Target, a peptidase S9 prolyl oligopeptidase catalytic domain-containing protein: MASTLRHVTFKNSHIDIAGDLRLPSDFSEVDKSHAALVLVTPGSSVKEQAGGIYAQRMVDKGFVTLVFDPSYQGQSGGEPRDLEDPWARTEDVRCAVDYLMTLKFVDEDRIGVLGICAGGGYAVNAALTEHRIKAVGTVVAVNIGRANRQNEASPDTGFQMLAAVGKQRTIEARGGAQHRVNWIPDSPEAAREAGIDDRDTLEAVDFYRTSRGYNKHSTNRMYFRSIAPMLGFDAFQ

Starting binder, a 76-residue minibinder: SDEPDYDSNIFVLDPDFLRKQKEPIIRFEMEDPKTGKIYEVKIEVDKKTGKIKVKGHPRIKYFIKNGKLVIFLKKQ

No experiment stands behind these notes: the structures and the binding effects are all computational predictions.

The site combines a greasy patch with exposed backbone. Target residues V124, A127 and L128 lie on a helix, A135 to T138 form a strand, and F236 sits in a loop near the end of the chain. Charged K134, R146 and D200 lie around them.

The binder's first strand (I10 to L13) runs beside the target strand: I10 pairs backbone to backbone with T138, V12 with V136, and D14, just past the strand, with K134. The side chains of K65, N66 and K68 hydrogen-bond to target backbone, while P4, F63 and V70 pack against F236. Near the binder's start, E3 and Y6 reach R146, Q150 and the A141–N143 stretch.

Each mutant below is compared with the working design, the best so far.

## Mutant 1: E3→K/L13→V/K68→Q

E3 forms a salt bridge with R146 and a hydrogen bond to Q150. L13 only grazes K134 and A135. K68's side chain hydrogen-bonds to the backbone of A127, E130 and I133. With all three mutations, the binder is far less likely to bind, by the model, and the working design stays. None of the new side chains gets a dependable placement. One likely problem is charge, since K3 would bring a positive group towards positive R146, but the three mutations cannot be separated.

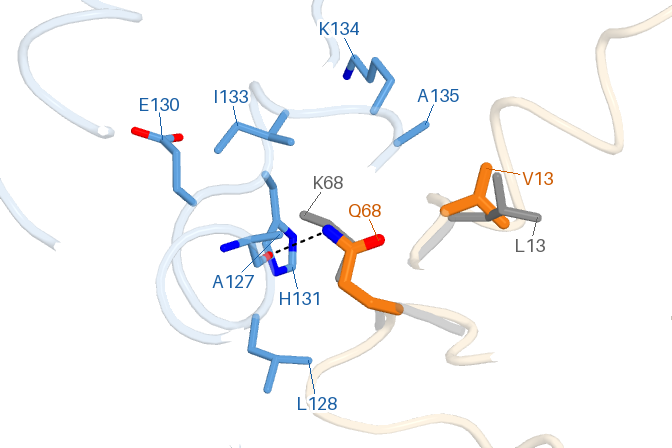
Close-up of K68→Q and L13→V near target residues A127, L128, E130, H131, I133, K134 and A135, with the old side chains gray, the new ones orange and the target's blue. In every panel, a dashed line is a polar contact in that particular model; a bond that most other predictions lack is treated as absent in the text.

## Mutant 2: P4→I/Y6→V

P4 packs on F236. Y6 pairs with A141 through its backbone, packs on A141, V142 and N143, and hydrogen-bonds to N143. By the model, this mutant is less likely to bind, so it is set aside. I4 still packs on F236, but V6 holds no steady contact. I10 gains F236, while E3 loses Q150. Valine cannot replace tyrosine's polar side-chain group, which may contribute to the drop.

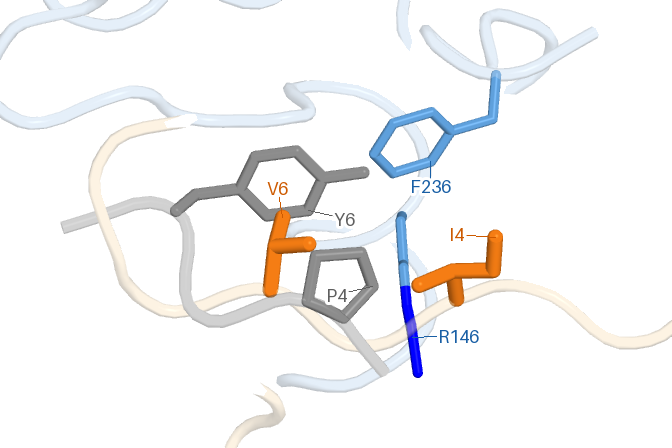
Close-up of Y6→V and P4→I, with target residues R146 and F236.

## Mutant 3: L13→D

This single mutation puts a negative charge where L13 lightly touches K134 and A135. The mutant is far less likely to bind, by the model; the working design is unchanged. D13 has no dependable placement. The likely reason is that a charged group suits the space beside A135 poorly, even with positive K134 nearby.

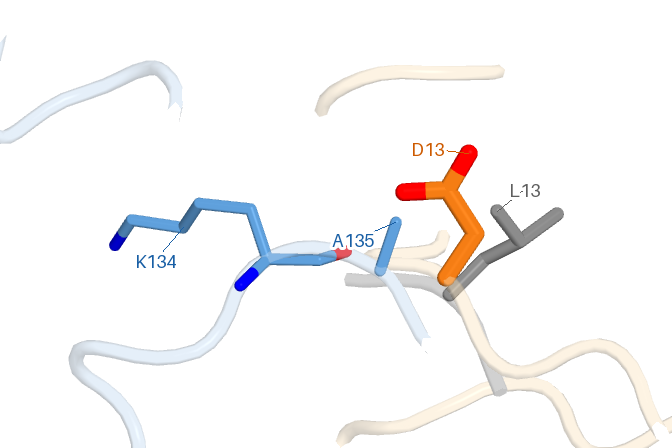
Close-up of L13→D beside target residues K134 and A135.

## Mutant 4: P33→V

P33 lies in a binder loop and has no steady contact with the target. Replacing it with valine makes the binder less likely to bind, by the model, and P33 is kept. V33 has no steady contact either. Elsewhere, I10 gains packing on F236 and E3 loses its hydrogen bond to Q150. These contacts do not explain the result.

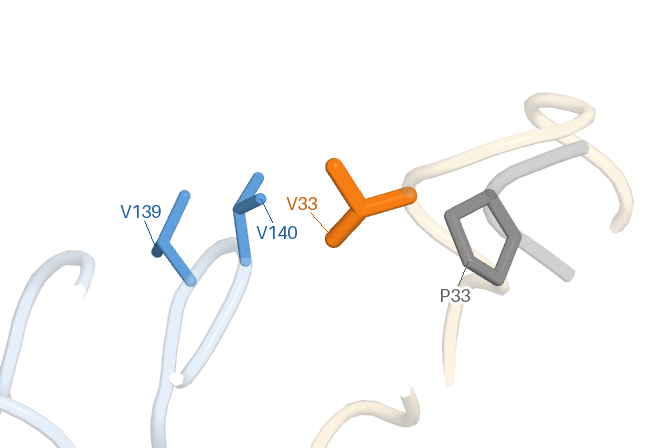
Close-up of P33→V, with target residues V139 and V140.

## Mutant 5: I25→T/F28→L

Both residues sit on the binder's second strand, away from the target. This mutant is more likely to bind, by the model, so T25 and L28 enter the working design. Neither touches the target. Y6 now also packs on F236 and V12 on A127, but F63 loses F236 and K65 loses its bond to the backbone of Q237. With gains and losses both present, the contacts leave the cause open.

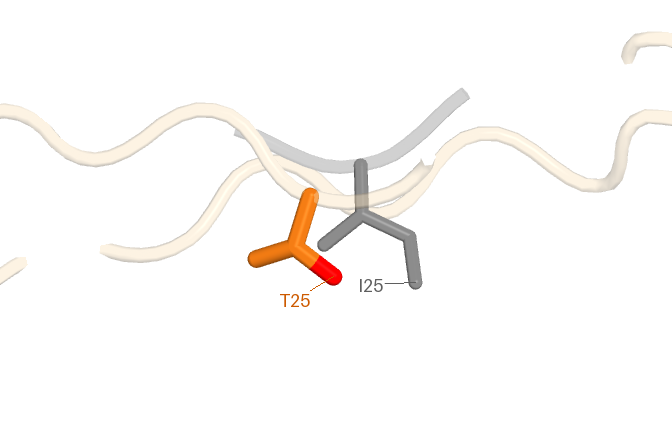
Close-up of I25→T and F28→L, with no target residue near enough to be drawn.

## Mutant 6: E3→L/F11→P

In the working design E3 hydrogen-bonds to Q150, and F11, on the first strand, packs on G137. The model makes this mutant far less likely to bind, and neither mutation is kept. L3 finds no steady contact and P11 only brushes V136. I10 gains V124 but loses both its backbone pairing and its packing with T138; V12 loses A127. Proline has no backbone NH to offer, so it probably suits this pairing strand badly.

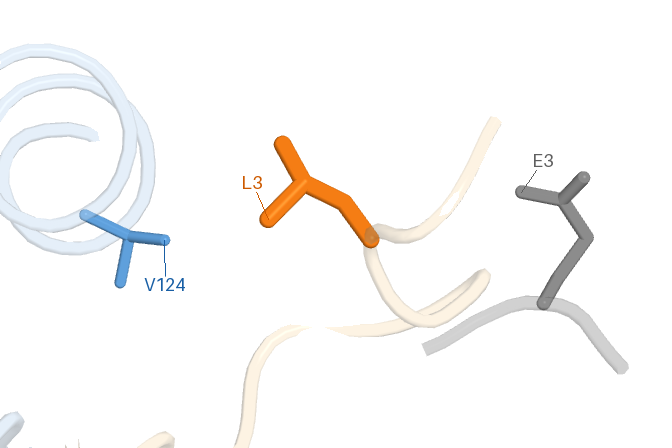
Close-up of E3→L, with target residue V124.

## Mutant 7: Y6→R/V12→L/V70→P

Y6 contacts A141, V142, N143 and F236. V12 packs on V124, A127 and V136 and pairs with V136's backbone. V70 packs on F236. By the model, the triple mutant is far less likely to bind, and the working design stands. All three new residues lack a dependable placement. Proline in the strand at 70 is a plausible culprit, but nothing here isolates it.

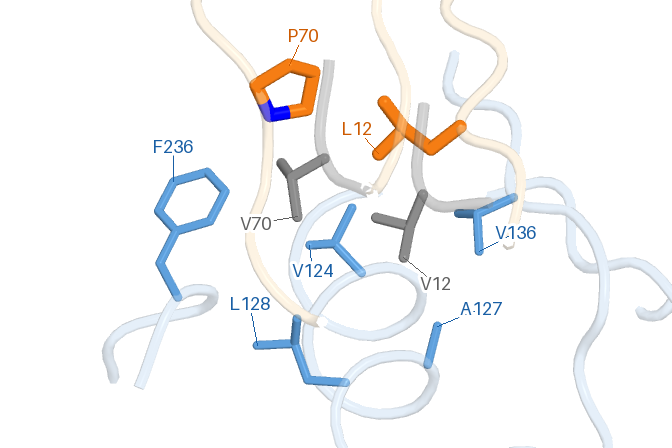
Close-up of V12→L and V70→P, with target residues V124, A127, L128, V136 and F236.

## Mutant 8: Y6→P/K34→Y

Y6 has the same contacts as before; K34, in a loop, has no steady one. Together the mutations leave the binder less likely to bind, by the model, and they are dropped. P6 pairs with V142's backbone and packs on V142 and A147, while Y34 touches nothing steadily. P4's backbone gains a hydrogen bond to R146 and F63 packs on F236, but N9 loses its bond to T138's backbone and V12 loses A127. This exchange does not single out a cause.

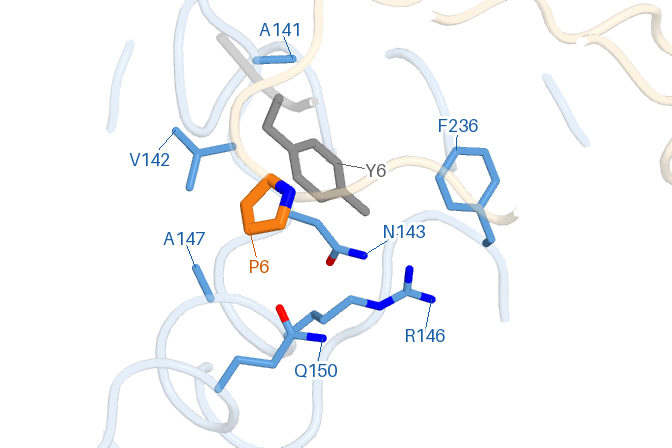
Close-up of Y6→P, with target residues A141, V142, N143, R146, A147, Q150 and F236.

## Mutant 9: E3→Y/F11→M

E3 hydrogen-bonds to Q150 and F11 packs on G137. This mutant is far less likely to bind, by the model, so both original residues remain. Y3 merely skims R146, and M11 merely skims V136. N9 switches its bond from T138's backbone to V140's, I10 gains V124, F63 gains F236 and V12 loses A127. Losing the aromatic ring beside G137 may matter, though the change at 3 could contribute too.

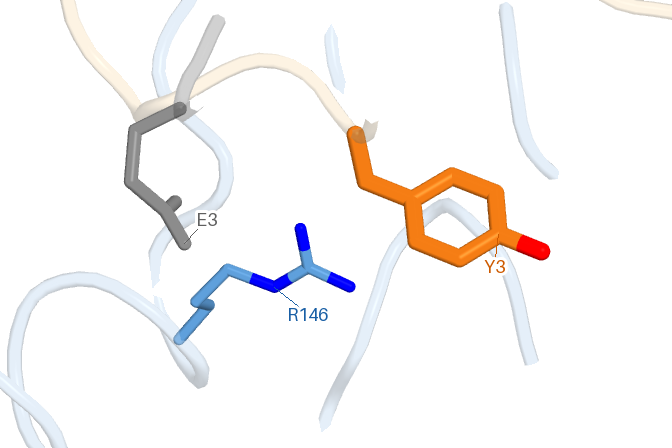
Close-up of E3→Y, with target residue R146.

## Mutant 10: P33→V

The mutation at 33 returns, now alongside T25 and L28. P33 still has no steady contact. This time the mutant is more likely to bind, by the model, and V33 joins the working design. V33 lightly touches V140, and F63 packs on F236, although I10 loses packing on T138 and V12 loses A127. A small greasy side chain plausibly suits V140. The opposite result on the starting design shows that the benefit depends on the surrounding sequence.

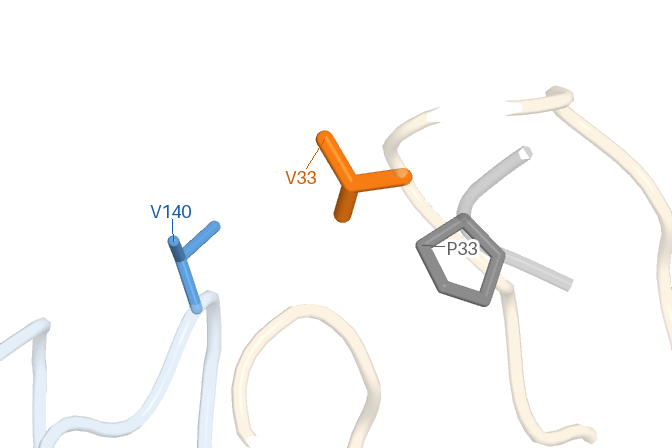
Close-up of P33→V beside target residue V140.

## Mutant 11: N66→L

N66's side chain hydrogen-bonds to the backbone of L128. With this one mutation, the binder is far less likely to bind, by the model, and N66 stays. L66 has no dependable placement. Leucine's side chain cannot hydrogen-bond, so the exposed backbone at L128 probably loses its polar partner.

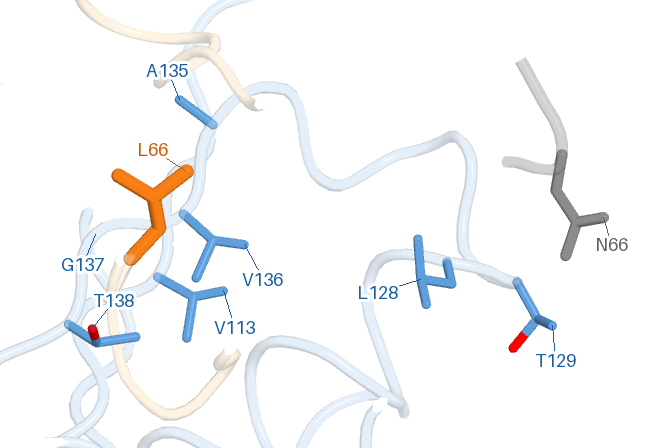
Close-up of N66→L, with target residues V113, L128, T129, A135, V136, G137 and T138.

## Mutant 12: E3→I/Y6→P/D7→N

E3 bonds to Q150, Y6 contacts A141, V142, N143 and F236, and D7 just touches V140. The model finds this mutant more likely to bind, so I3, P6 and N7 are all carried forward. I3 has no steady contact, while P6 and N7 only graze V140. Elsewhere, K34 forms a salt bridge with D200 and F72 packs on F236. That pairing of opposite charges may help offset the lost contacts, but credit cannot be divided among the three mutations.

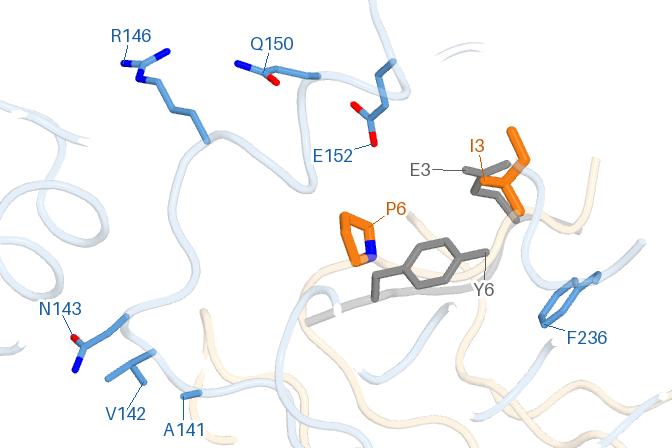
Close-up of Y6→P and E3→I, with target residues A141, V142, N143, R146, Q150, E152 and F236.

## Mutant 13: D14→E/V33→F/F63→W

D14 pairs with K134's backbone and packs on it, V33 packs on V140, and F63 packs on F236. These larger side chains make binding less likely, by the model, and the working design holds. E14 keeps its K134 contacts and adds a hydrogen bond to H131; F33 and W63 keep their partners. K65 gains packing on F236 but loses L128 and its bond to F236's backbone, and K68 loses I133's backbone. The lost polar contacts are a possible cost.

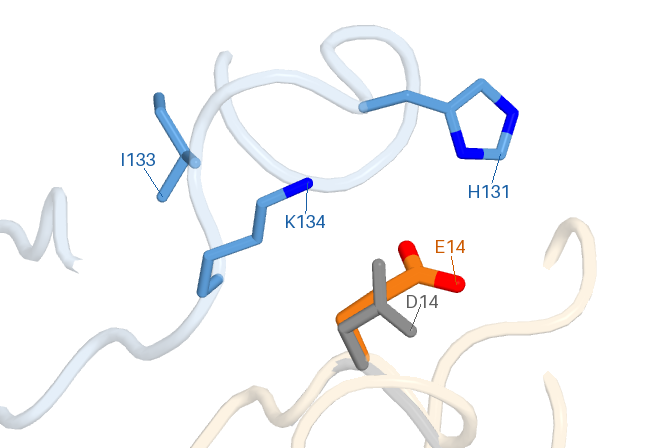
Close-up of D14→E, with target residues H131, I133 and K134.

## Mutant 14: F11→L/V33→P

F11 packs on G137 and V33 on V140. By the model, this mutant is far less likely to bind, and both residues stay. L11 barely meets V136 and P33 has no steady contact. N9 gains a bond to V140's backbone, but F17 loses K134, K34 loses its salt bridge with D200, and K68 loses A127's backbone. Leucine, though greasy, lacks phenylalanine's ring, which may be part of the problem.

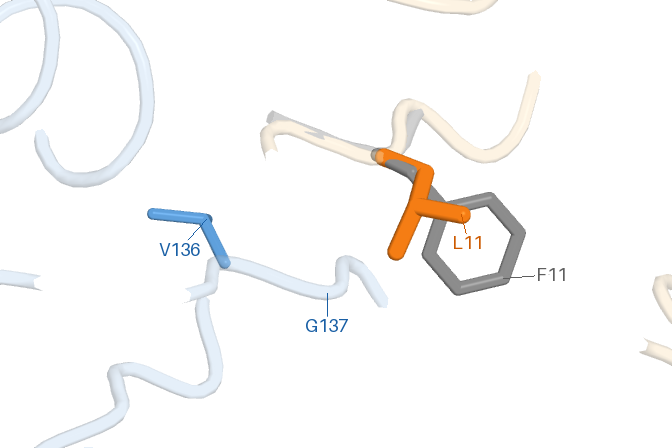
Close-up of F11→L, with target residues V136 and G137.

## Mutant 15: I10→S/K65→G/V70→T

I10 packs on V124 and F236 and pairs with T138's backbone. K65 packs on L128 and bonds to F236's backbone; V70 packs on F236. The triple mutant is far less likely to bind, by the model, and is rejected. S10 keeps the backbone pairing but not the packing, G65 has no steady contact, and T70 still packs on F236. N9 gains T138, V12 gains L128 and D14 gains a salt bridge with K134, yet F63 and F72 leave F236 and N66 loses L128. Small, polar serine probably fills the greasy patch poorly.

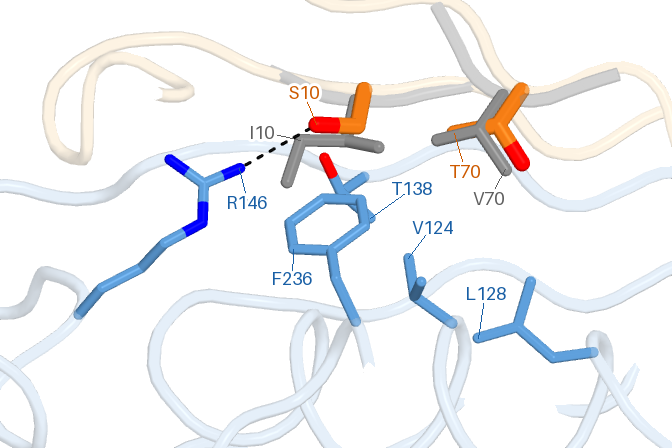
Close-up of I10→S and V70→T, with target residues V124, L128, T138, R146 and F236.

## Mutant 16: S8→I/F11→Y/K68→V

S8 grazes V140, F11 packs on G137, and K68 bonds to the backbone of A127, E130 and I133 while packing on H131. This mutant, too, is far less likely to bind, by the model; nothing is carried forward. I8 grazes T138, Y11 touches V136 and G137 only lightly, and V68 packs on L128. N9 gains T138 and N66's backbone bonds to H131, but I10 loses F236 and F17 loses K134. Valine's side chain cannot make K68's hydrogen bonds, a likely cost.

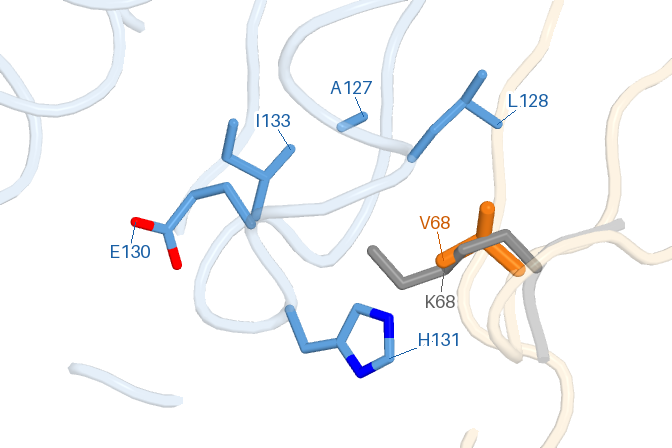
Close-up of K68→V, with target residues A127, L128, E130, H131 and I133.

## Mutant 17: L13→M/D14→N/F63→Y

L13 packs on A135, D14 pairs with and packs on K134, and F63 packs on F236. With these mutations the binder is far less likely to bind, by the model, and the working design remains. None of the three has a dependable placement. D14→N removes a negative charge beside positive K134, which may hurt, but the mutations arrive together.

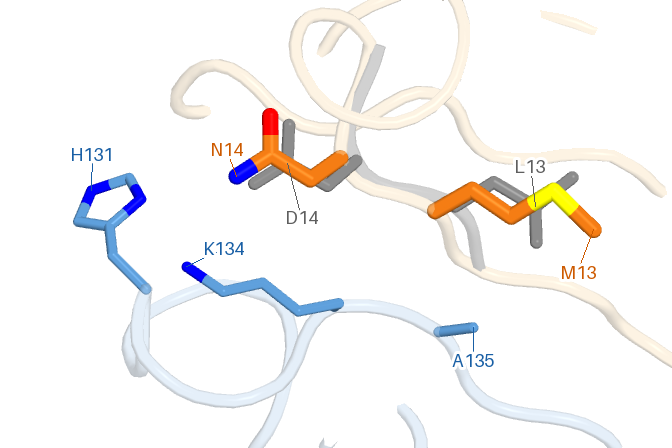
Close-up of D14→N and L13→M, with target residues H131, K134 and A135.

## Mutant 18: P6→I/K75→H

P6 grazes V140, and K75 has no steady contact. The mutant is far less likely to bind, by the model, so P6 and K75 stay. I6 shifts to light touches on G121, A235 and F236; H75 has no steady contact. N9 gains a bond to T138's backbone and D14 a salt bridge with K134, but K34 loses D200 and F72 loses F236. Those two losses may outweigh the gains.

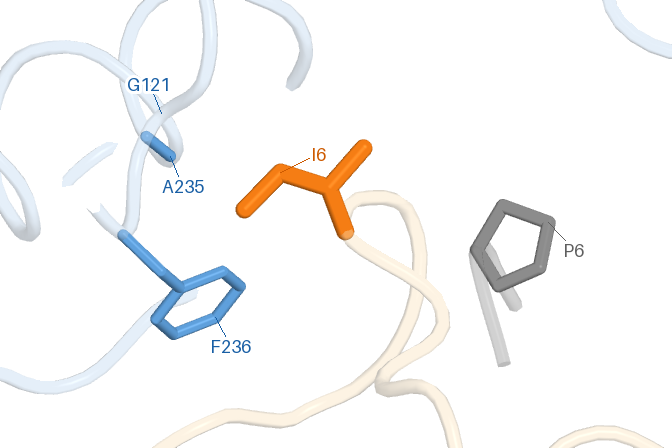
Close-up of P6→I, with target residues G121, A235 and F236.

## The best design and what the target wants

The best design is mutant 12, carrying E3→I, Y6→P, D7→N, I25→T, F28→L and P33→V. By the model, it is far more likely to bind than the starting design.

Best binder: SDIPDPNSNIFVLDPDFLRKQKEPTIRLEMEDVKTGKIYEVKIEVDKKTGKIKVKGHPRIKYFIKNGKLVIFLKKQ

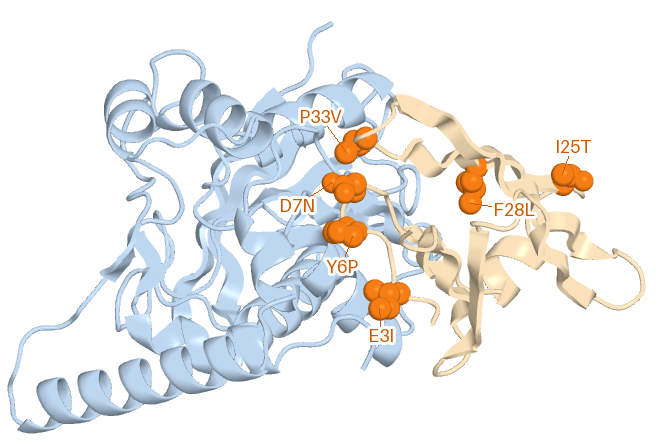
The whole complex, with the target pale blue, the binder pale orange and the side chains that differ from the start shown as orange spheres.

The predictions favor a first strand that pairs with the target's backbone and keeps greasy side chains at I10, V12 and L13. A charge at 13 is strongly disfavored on its own. Every replacement tried at F11 fares far worse, though always in company, so keeping phenylalanine is the cautious choice.

They also favor polar side chains that reach exposed backbone. N66 has the clearest support, because N66→L was tested alone; K65 and K68 look similar, with less certainty. D14 is best kept acidic beside K134, again with some doubt.

Around F236, the favored surroundings are greasy or aromatic: P4, I10, F63, V70 and F72. Contact there is not enough by itself, since several mutants keep it and still fare worse.

Position 33 suits valine near V140, but only in the later background. At 3 and 6, isoleucine and proline work as a set with N7; other combinations there do worse. Finally, T25 and L28 are a reminder that residues far from the target can matter, even when the contacts do not show why.